A proline in a loop of the target lay at the center of the site where this nanobody was modelled to bind. The target was a DUF3223 domain-containing protein from Betaproteobacteria, possibly a single domain of it. Every structure here, and every verdict on binding, came from computation rather than measurement.

The target sequence: MGRAISITLGAHLFKIKYDLIRFIREVVDRYQVGDYLNAEDTRFCMTLFESHSNYPDKLAPGVARIQLLIQEKGSRGFQIHKLDGTSGNISWTDCVNNRE

The starting nanobody, numbered sequentially along its chain: QVQLQESGGGLVQAGGSLRLSCAAAGRGVSRLDMGWFRQAPGKEREFVGTMDSTGRRAYYADSVKGRFIISRDNAKNTVYLQMNSLKPEDTAVYYCAAFAASRVSTEENMYWGQGTQVTVSS

The predicted pose of the binder on its target:
């Protein structure tokens, strides 16, 4: 059950939080571990990542690609690859929860 | 469409300084992050440093930290690279780049200048 919130991420409007969570899970489910996201899903994720609690520093100095990888606890999540050649995890759950 | 024009390159002795400039023109340039990459002969283009669109947050490659300083004049849409304590290893073509922080930044979707040569002699 989702809260009644209005969230706009790029061209997407979500009327409740649960719809946003479902959409993110659908993005994750389109890929196998190790896959890089396509352009459309990358654009969506970049708008979602603006809500991260450590934005903009979390994405600095810029994101080159987004990859689906296995996280430390075995769940599937996003790895960002940055312009300086470094990479790191980014929590989409943080992005969703930080919108309150 | 964004156009970038670098200037300030040249020949300098090791230990010397140079200041590069990059003037940006086009729609939305005030909202872009801007920065510098470099490419030495036979090597891939490498990150040097960036400055966010506000002019407040700069990020540097480890190889230039403490020697290079990025600054930005948003009234002129111009980013600068002050290069101090130059070493022969800094010899490269320096490229200005502009990109939106809210988008993924690939070489195809970033805006690039034509490059300016910096040569550091020993």
């Amino acid at each position: 059950m989702g809260r009644a919130i209005s969230i706009t991420l790029g061209a997407h409007l979500f009327k409740i939080k649960y719809d946003l969570i479902r959409f993110i899970r659908e993005v994750v489910d389109r890929y196998q571990v190790g896959d890089y996201l396509n352009a459309e899903d990358t654009r969506f994720c970049m708008t979602l990542f603006e809500s991260h609690s450590n934005y903009p520093d979390k994405l600095a100095p810029g994101v080159a690609r987004i990859q689906l990888l296995i996280q430390e606890k075995g769940s599937r999540g996003f790895q960002i690859h940055k312009l300086d050649g470094t990479s790191g995890n980014i929590s989409w759950t943080d992005c969703v929860n930080n919108r309150e | 469409q964004v156009q970038l024009q670098e200037s300030g390159g040249g020949l300098v002795q090791a230990g010397g300084s140079l200041r590069l400039s990059c003037a940006a023109a086009g729609r939305g340039v005030s909202r872009l992050d801007m920065g510098w990459f470099r490419q030495a002969p036979g090597k891939e283009r490498e990150f040097v440093g960036t400055m966010d669109s506000t002019g407040r947050r700069a990020y540097y490659a480890d190889s230039v930290k403490g020697r290079f300083i990025i600054s930005r004049d948003n009234a002129k849409n111009t980013v600068y690279l002050q290069m101090n304590s130059l070493k022969p290893e800094d010899t490269a073509v320096y490229y200005c780049a502009a990109f939106a922080a809210s988008r993924v930044s690939t070489e195809e979707n970033m805006y690039w200048g034509q490059g300016t040569q910096v040569t550091v002699s020993s």

That proline was P61. In the starting model, the binder's Y59, in CDR2, lay against target A60 and P61 and hydrogen-bonded to D57, while its R57 rested on P56. Framework F47 covered target P61, L83 and D84. In CDR3, F99 met target L83, V104 met T42, V63 and A64, and S105 touched L83 and made a main-chain hydrogen bond with the backbone of V63. Each trial placed replacements in the template, the best design so far, and was compared with it.

Trial 1, T50E, was predicted to impair binding. The binder's T50, in CDR2, had only grazed target P61, and with glutamate the complex could not be modelled reliably. A proline ring offers a carboxylate no partner, so the cost may have come from crowding a charge against it.

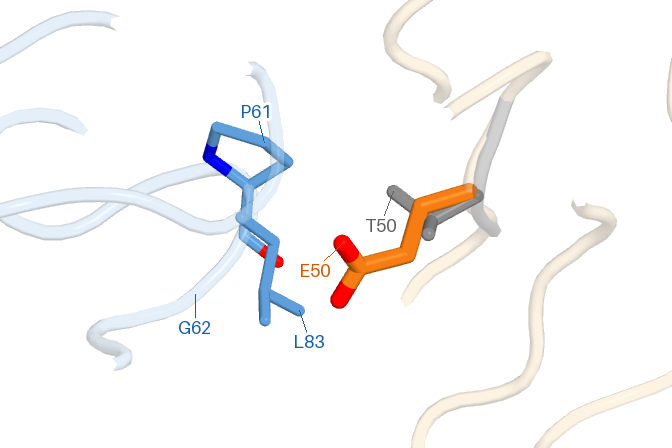
T50E, overlaid on the earlier pose near target P61, G62 and L83, with the old side chain gray, the new one orange and target residues blue. Here and below, any dashes link polar atoms that lie close in one sampled model; only those that persist from model to model count as bonds in the text.

In trial 2, R57S scored below the template. The CDR2 arginine had leaned on target P56, close to the acidic D57, and the serine variant found no convincing placement. Serine has neither the reach nor the positive charge of arginine, and either loss could have mattered.

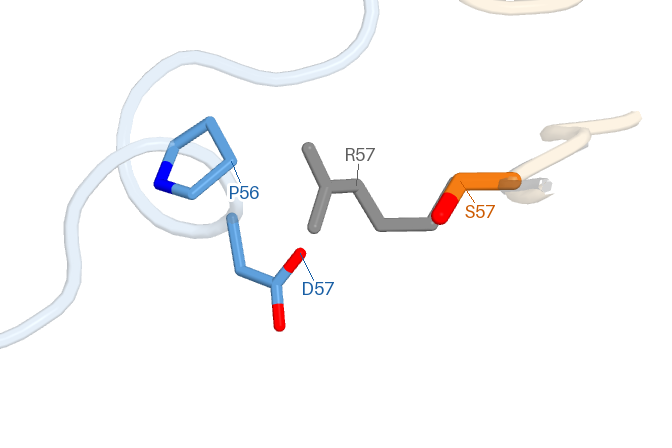
R57S beside target P56 and D57.

Trial 3 combined S102M+S105K+T106Y in CDR3 and was computed to be unfavorable. The binder's S102 had brushed target M46 and E50, T106 had brushed A64, and S105 had held the backbone link to V63. All the new side chains were larger and may have crowded the loop, but without a dependable model none could be singled out.

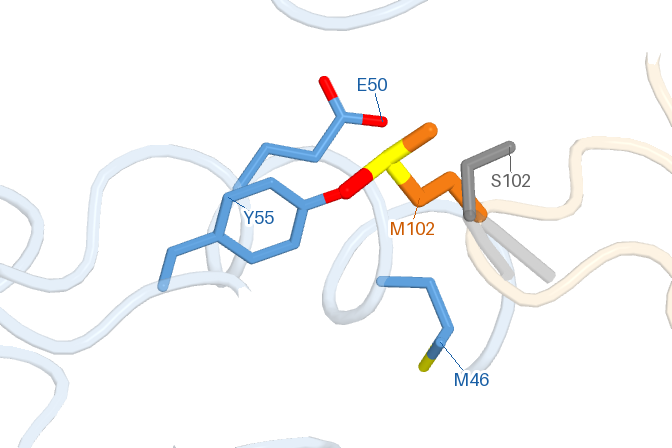
S102M with target M46, E50 and Y55.

For trial 4, F99W+R103L+V104M, the predicted effect was negative. In CDR3, F99 had rested on target L83 and V104 on T42, V63 and A64, while R103 skimmed M46 and V63. The new set was bulkier at two positions and less polar at the third. Its position on the target was uncertain, leaving the cause open.

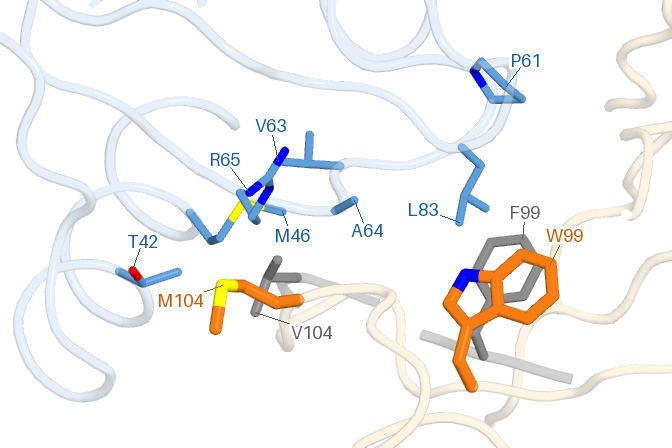
V104M and F99W among target T42, M46, P61, V63, A64, R65 and L83.

Trial 5, R57I, was predicted to be very harmful. Isoleucine might seem a natural neighbor for target P56, which the binder's arginine had touched, yet no trustworthy complex emerged. Taken with serine, this suggested that the position needed more than a nonpolar contact, perhaps a long, flexible, positive side chain near target D57.

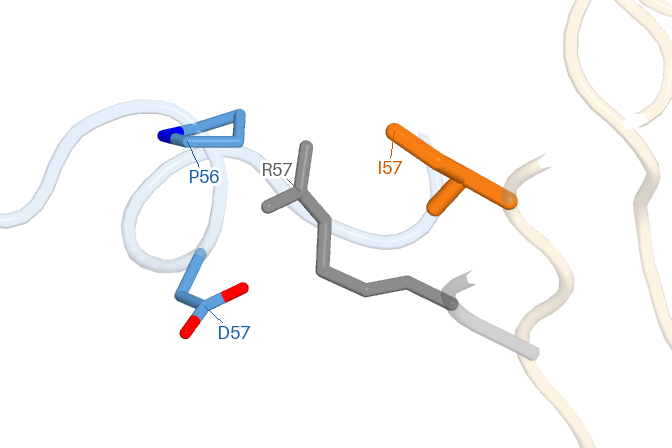
R57I next to target P56 and D57.

In trial 6, the CDR2 set T50M+R57Y+Y59F scored far below the template. It enlarged the residue grazing target P61, removed the arginine over P56, and deleted the hydroxyl through which the binder's Y59 could bond to target D57. Losing both polar groups near that aspartate was a plausible cause, though the model was too uncertain to apportion blame.

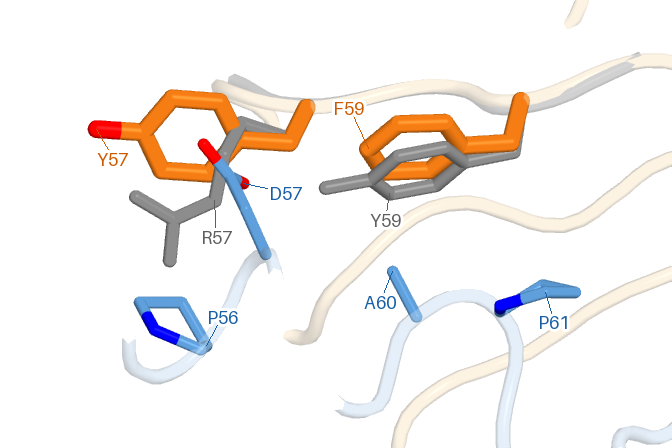
Y59F and R57Y, overlaid on the earlier pose with target P56, D57, A60 and P61.

Trial 7, S105P, was computed to be unfavorable. This CDR3 serine had touched target L83 and paired its backbone with that of V63, whereas the proline variant had no well-defined pose. Proline lacks an amide hydrogen and restricts the main chain, so it probably disturbed that pairing.

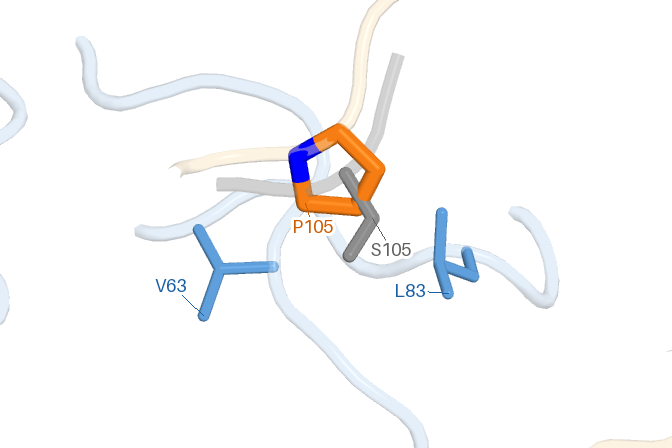
S105P by target V63 and L83.

Trial 8, V104G, was predicted to be harmless, scoring about level with the template. The CDR3 valine had sat against target T42, V63 and A64, while glycine made only glancing contact with T42 and M46. Evidently the valine side chain contributed little, or added flexibility made up for it. With nothing gained, the starting design remained the template.

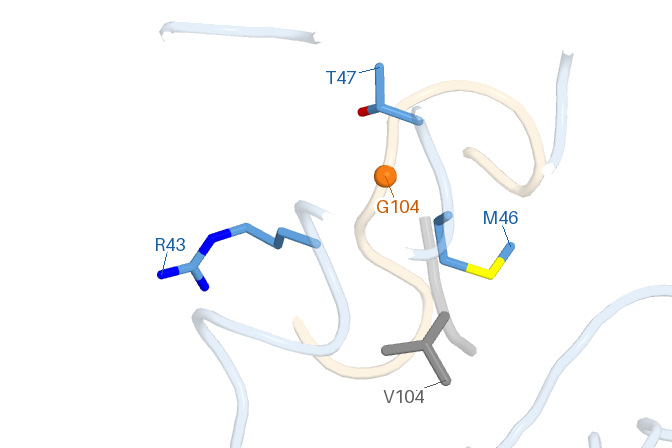
V104G near target R43, M46 and T47, with the old binder overlaid on the new pose.

Trial 9, F99Y, was predicted to improve binding. The CDR3 ring kept its contact with target L83, and the added hydroxyl hydrogen-bonded to the backbone of P61. Proline has no amide hydrogen, but its carbonyl can accept a bond, and tyrosine appeared able to reach it without giving up the leucine. This design became the template.

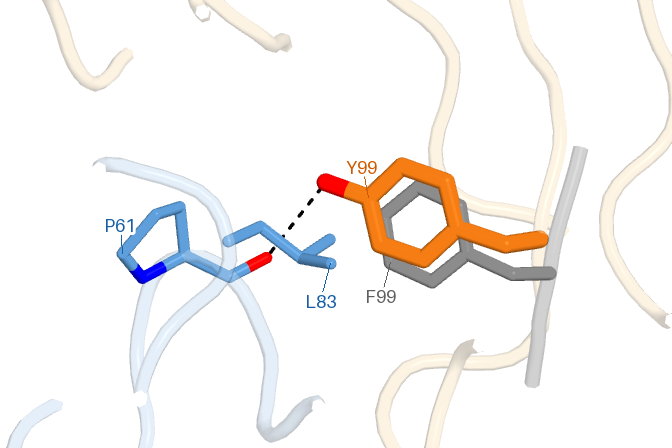
F99Y with target P61 and L83.

In trial 10, Y99V had a strongly negative predicted effect. The binder's tyrosine had bridged target L83 and the P61 backbone, and with valine no credible arrangement was found. Valine is hydrophobic too, but it is short and has no hydroxyl, so it probably could serve neither contact.

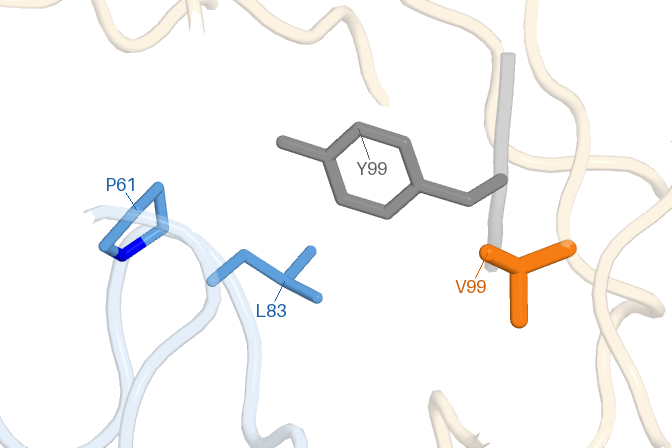
Y99V with target P61 and L83.

Trial 11, R57N+T106K+M110E, was computed to be highly unfavorable. In the current template, the binder's R57 formed a salt bridge with target D57, which asparagine could not reproduce. The other replacements put charges where CDR3 had lightly touched nonpolar target residues, T106 at A64 and M110 at L83. Any of these could have contributed, and the variant gave no reliable structure to distinguish them.

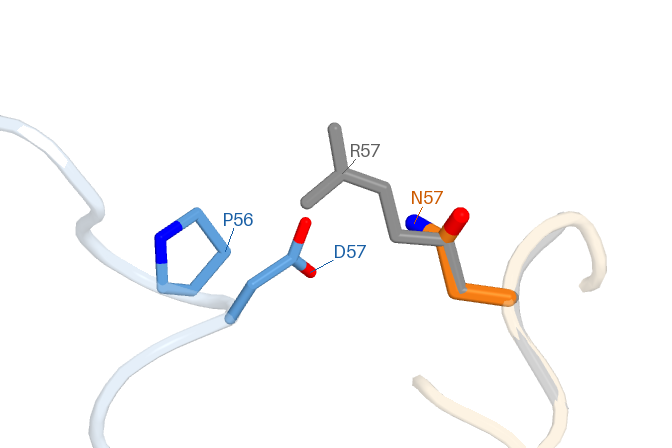
R57N, overlaid on the earlier pose beside target P56 and D57.

Trial 12, D33F+S102N+S105A, scored above the template. In CDR1, an aspartate that had hardly reached target P61 gave way to a phenylalanine lying against A60 and P61, a sensible match of nonpolar surfaces. In CDR3, S102 had only skirted target M46, E50 and Y55, whereas N102 hydrogen-bonded to E50 and nestled against it and Y55. The binder's A105 kept the backbone bond to target V63 and the L83 contact, and added G62.

Elsewhere, binder Y59 lost its hydrogen bond to target D57, and binder V104 lost contact with V63. The gain belonged to the set as a whole, and all three replacements were carried forward.

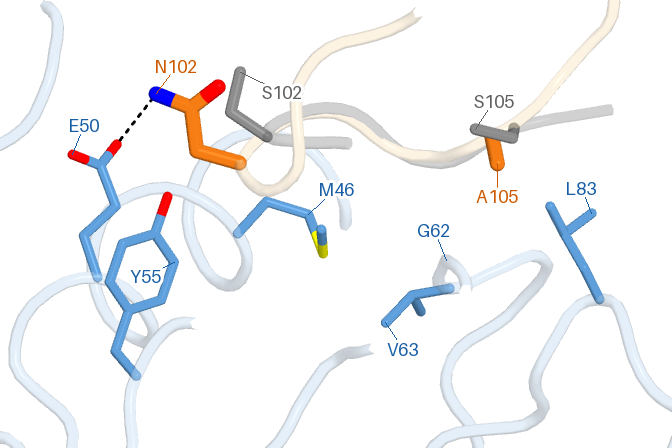
S105A and S102N among target M46, E50, Y55, G62, V63 and L83.

Trial 13, Y59G+N102L+R103S, was predicted to impair binding severely. Glycine removed the CDR2 ring covering target A60 and P61, leucine could not make the hydrogen bond from the binder's N102 to target E50, and serine replaced an arginine that just reached M46. The first two losses looked the more serious, but that was an inference, since the variant could not be placed with confidence.

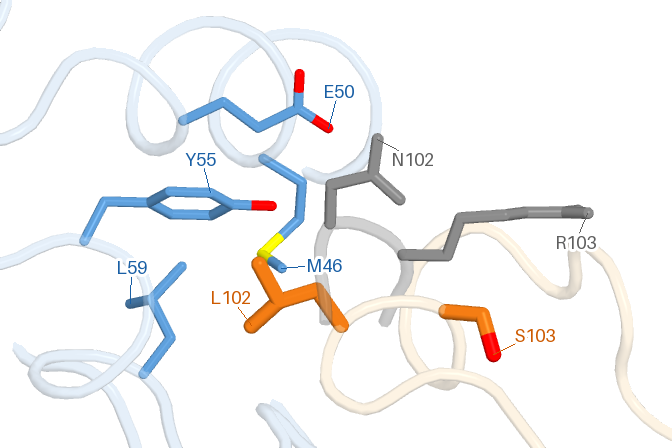
N102L and R103S with target M46, E50, Y55 and L59.

Trial 14, Y99F, was predicted to be harmful. The binder's phenylalanine still met target L83 and also touched G62, but the hydrogen bond to the P61 backbone was gone. Its neighbors shifted: binder T50 traded its nonpolar contact with P61 for a bond to that residue's backbone, F33 moved from target P61 to P56, and V104 from A64 to M46. These adjustments did not compensate, which supported the value of the tyrosine hydroxyl in a second background.

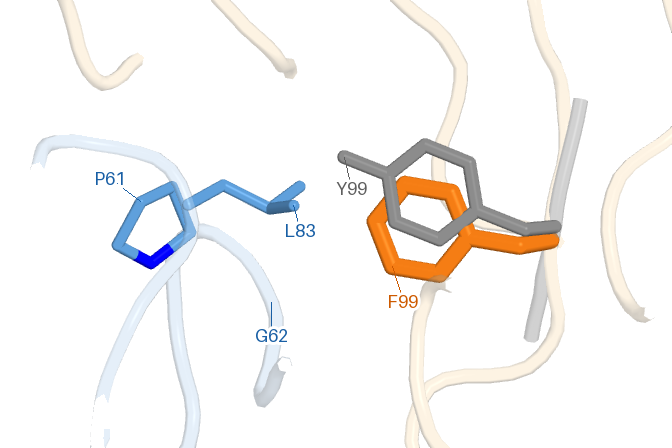
Y99F near target P61, G62 and L83.

In trial 15, V104Y scored below the template. The CDR3 valine had touched target T42 and A64, while tyrosine left A64 and lay along the helix at T42, R43 and M46. Meanwhile, framework F47 lost contact with target P61. Since glycine had been tolerated here, the large ring may have nudged the binder away from a better fit at the central loop.

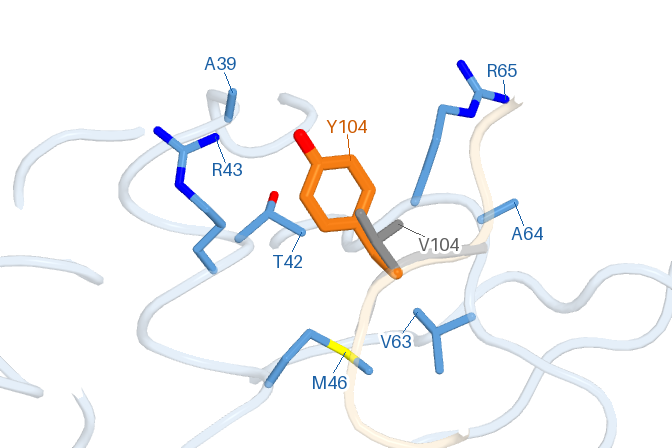
V104Y among target A39, T42, R43, M46, V63, A64 and R65.

For trial 16, F33W+Y59R+Y99R, the predicted effect was strongly negative. The binder's F33 and Y59 had both covered target A60 and P61, and Y99 had linked the P61 backbone with L83. Enlarging one ring and exchanging the others for charged chains presumably suited this nonpolar patch poorly, although no dependable model showed which change mattered most.

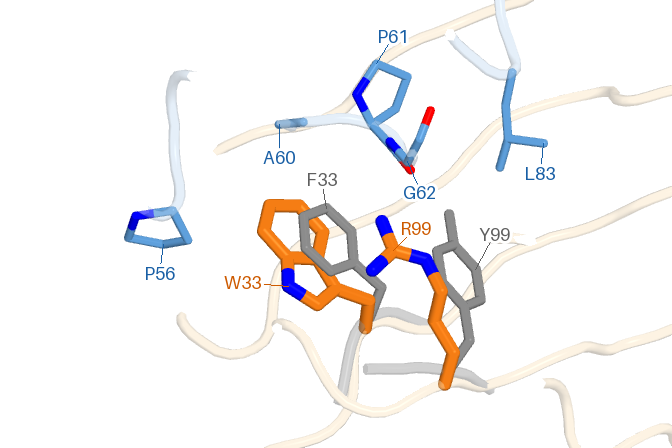
F33W and Y99R, overlaid on the earlier pose with target P56, A60, P61, G62 and L83.

Trial 17, A101I, was computed to be favorable. The CDR3 alanine had touched target Y55, and isoleucine kept that contact while extending to L59. The larger branched side chain seemed to fill available hydrophobic space, and the replacement was kept.

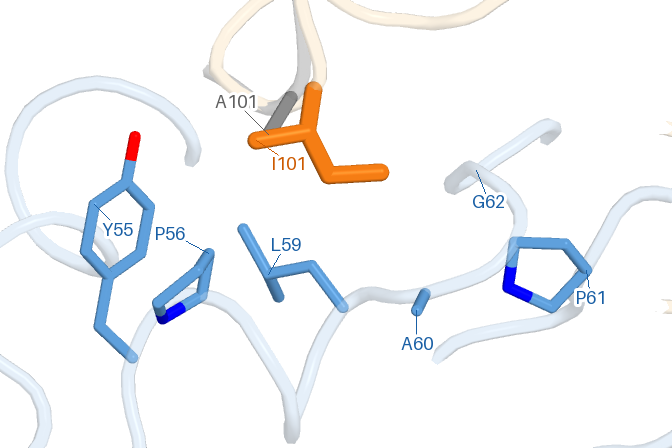
A101I among target Y55, P56, L59, A60, P61 and G62.

That design, carrying D33F+F99Y+A101I+S102N+S105A, was the best overall. It scored far above the starting nanobody, and its interface was predicted with confidence.

The final sequence: QVQLQESGGGLVQAGGSLRLSCAAAGRGVSRLFMGWFRQAPGKEREFVGTMDSTGRRAYYADSVKGRFIISRDNAKNTVYLQMNSLKPEDTAVYYCAAYAINRVATEENMYWGQGTQVTVSS

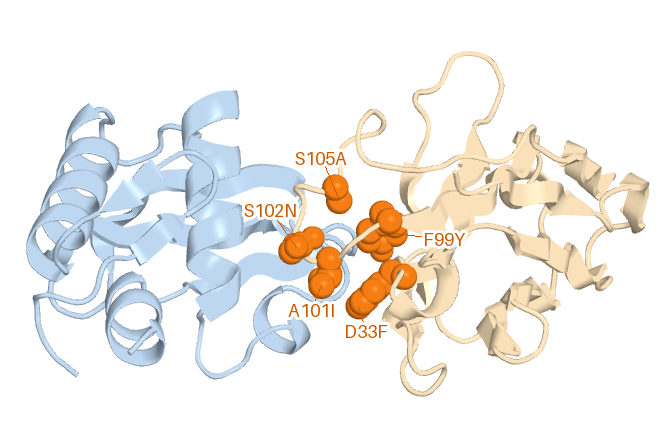
The whole final complex, with the target pale blue, the binder pale orange and the side chains that differ from the start as orange spheres.

For this target, the predictions favored nonpolar cover over A60, P61 and L83, combined with well-placed hydrogen bonds. The binder's aromatic F33 and Y59 covered the first two, with T50 beside P61, while its F37, F47 and M110 gathered around L83. The clearest preference was for tyrosine at binder position 99, whose ring met L83 and whose hydroxyl reached the P61 backbone. A branched hydrophobic residue at binder 101 suited target Y55 and L59. A hydrogen-bonding asparagine at binder 102, facing E50, and a small residue at 105, preserving the backbone pairing with V63, were favored as part of a set with F33.

The predictions also favored keeping the binder's R57, although it was not among the final model's main contacts. They argued against glutamate at binder position 50, proline at 105, a large ring at 104, and the loss of either the ring or the hydroxyl at 99.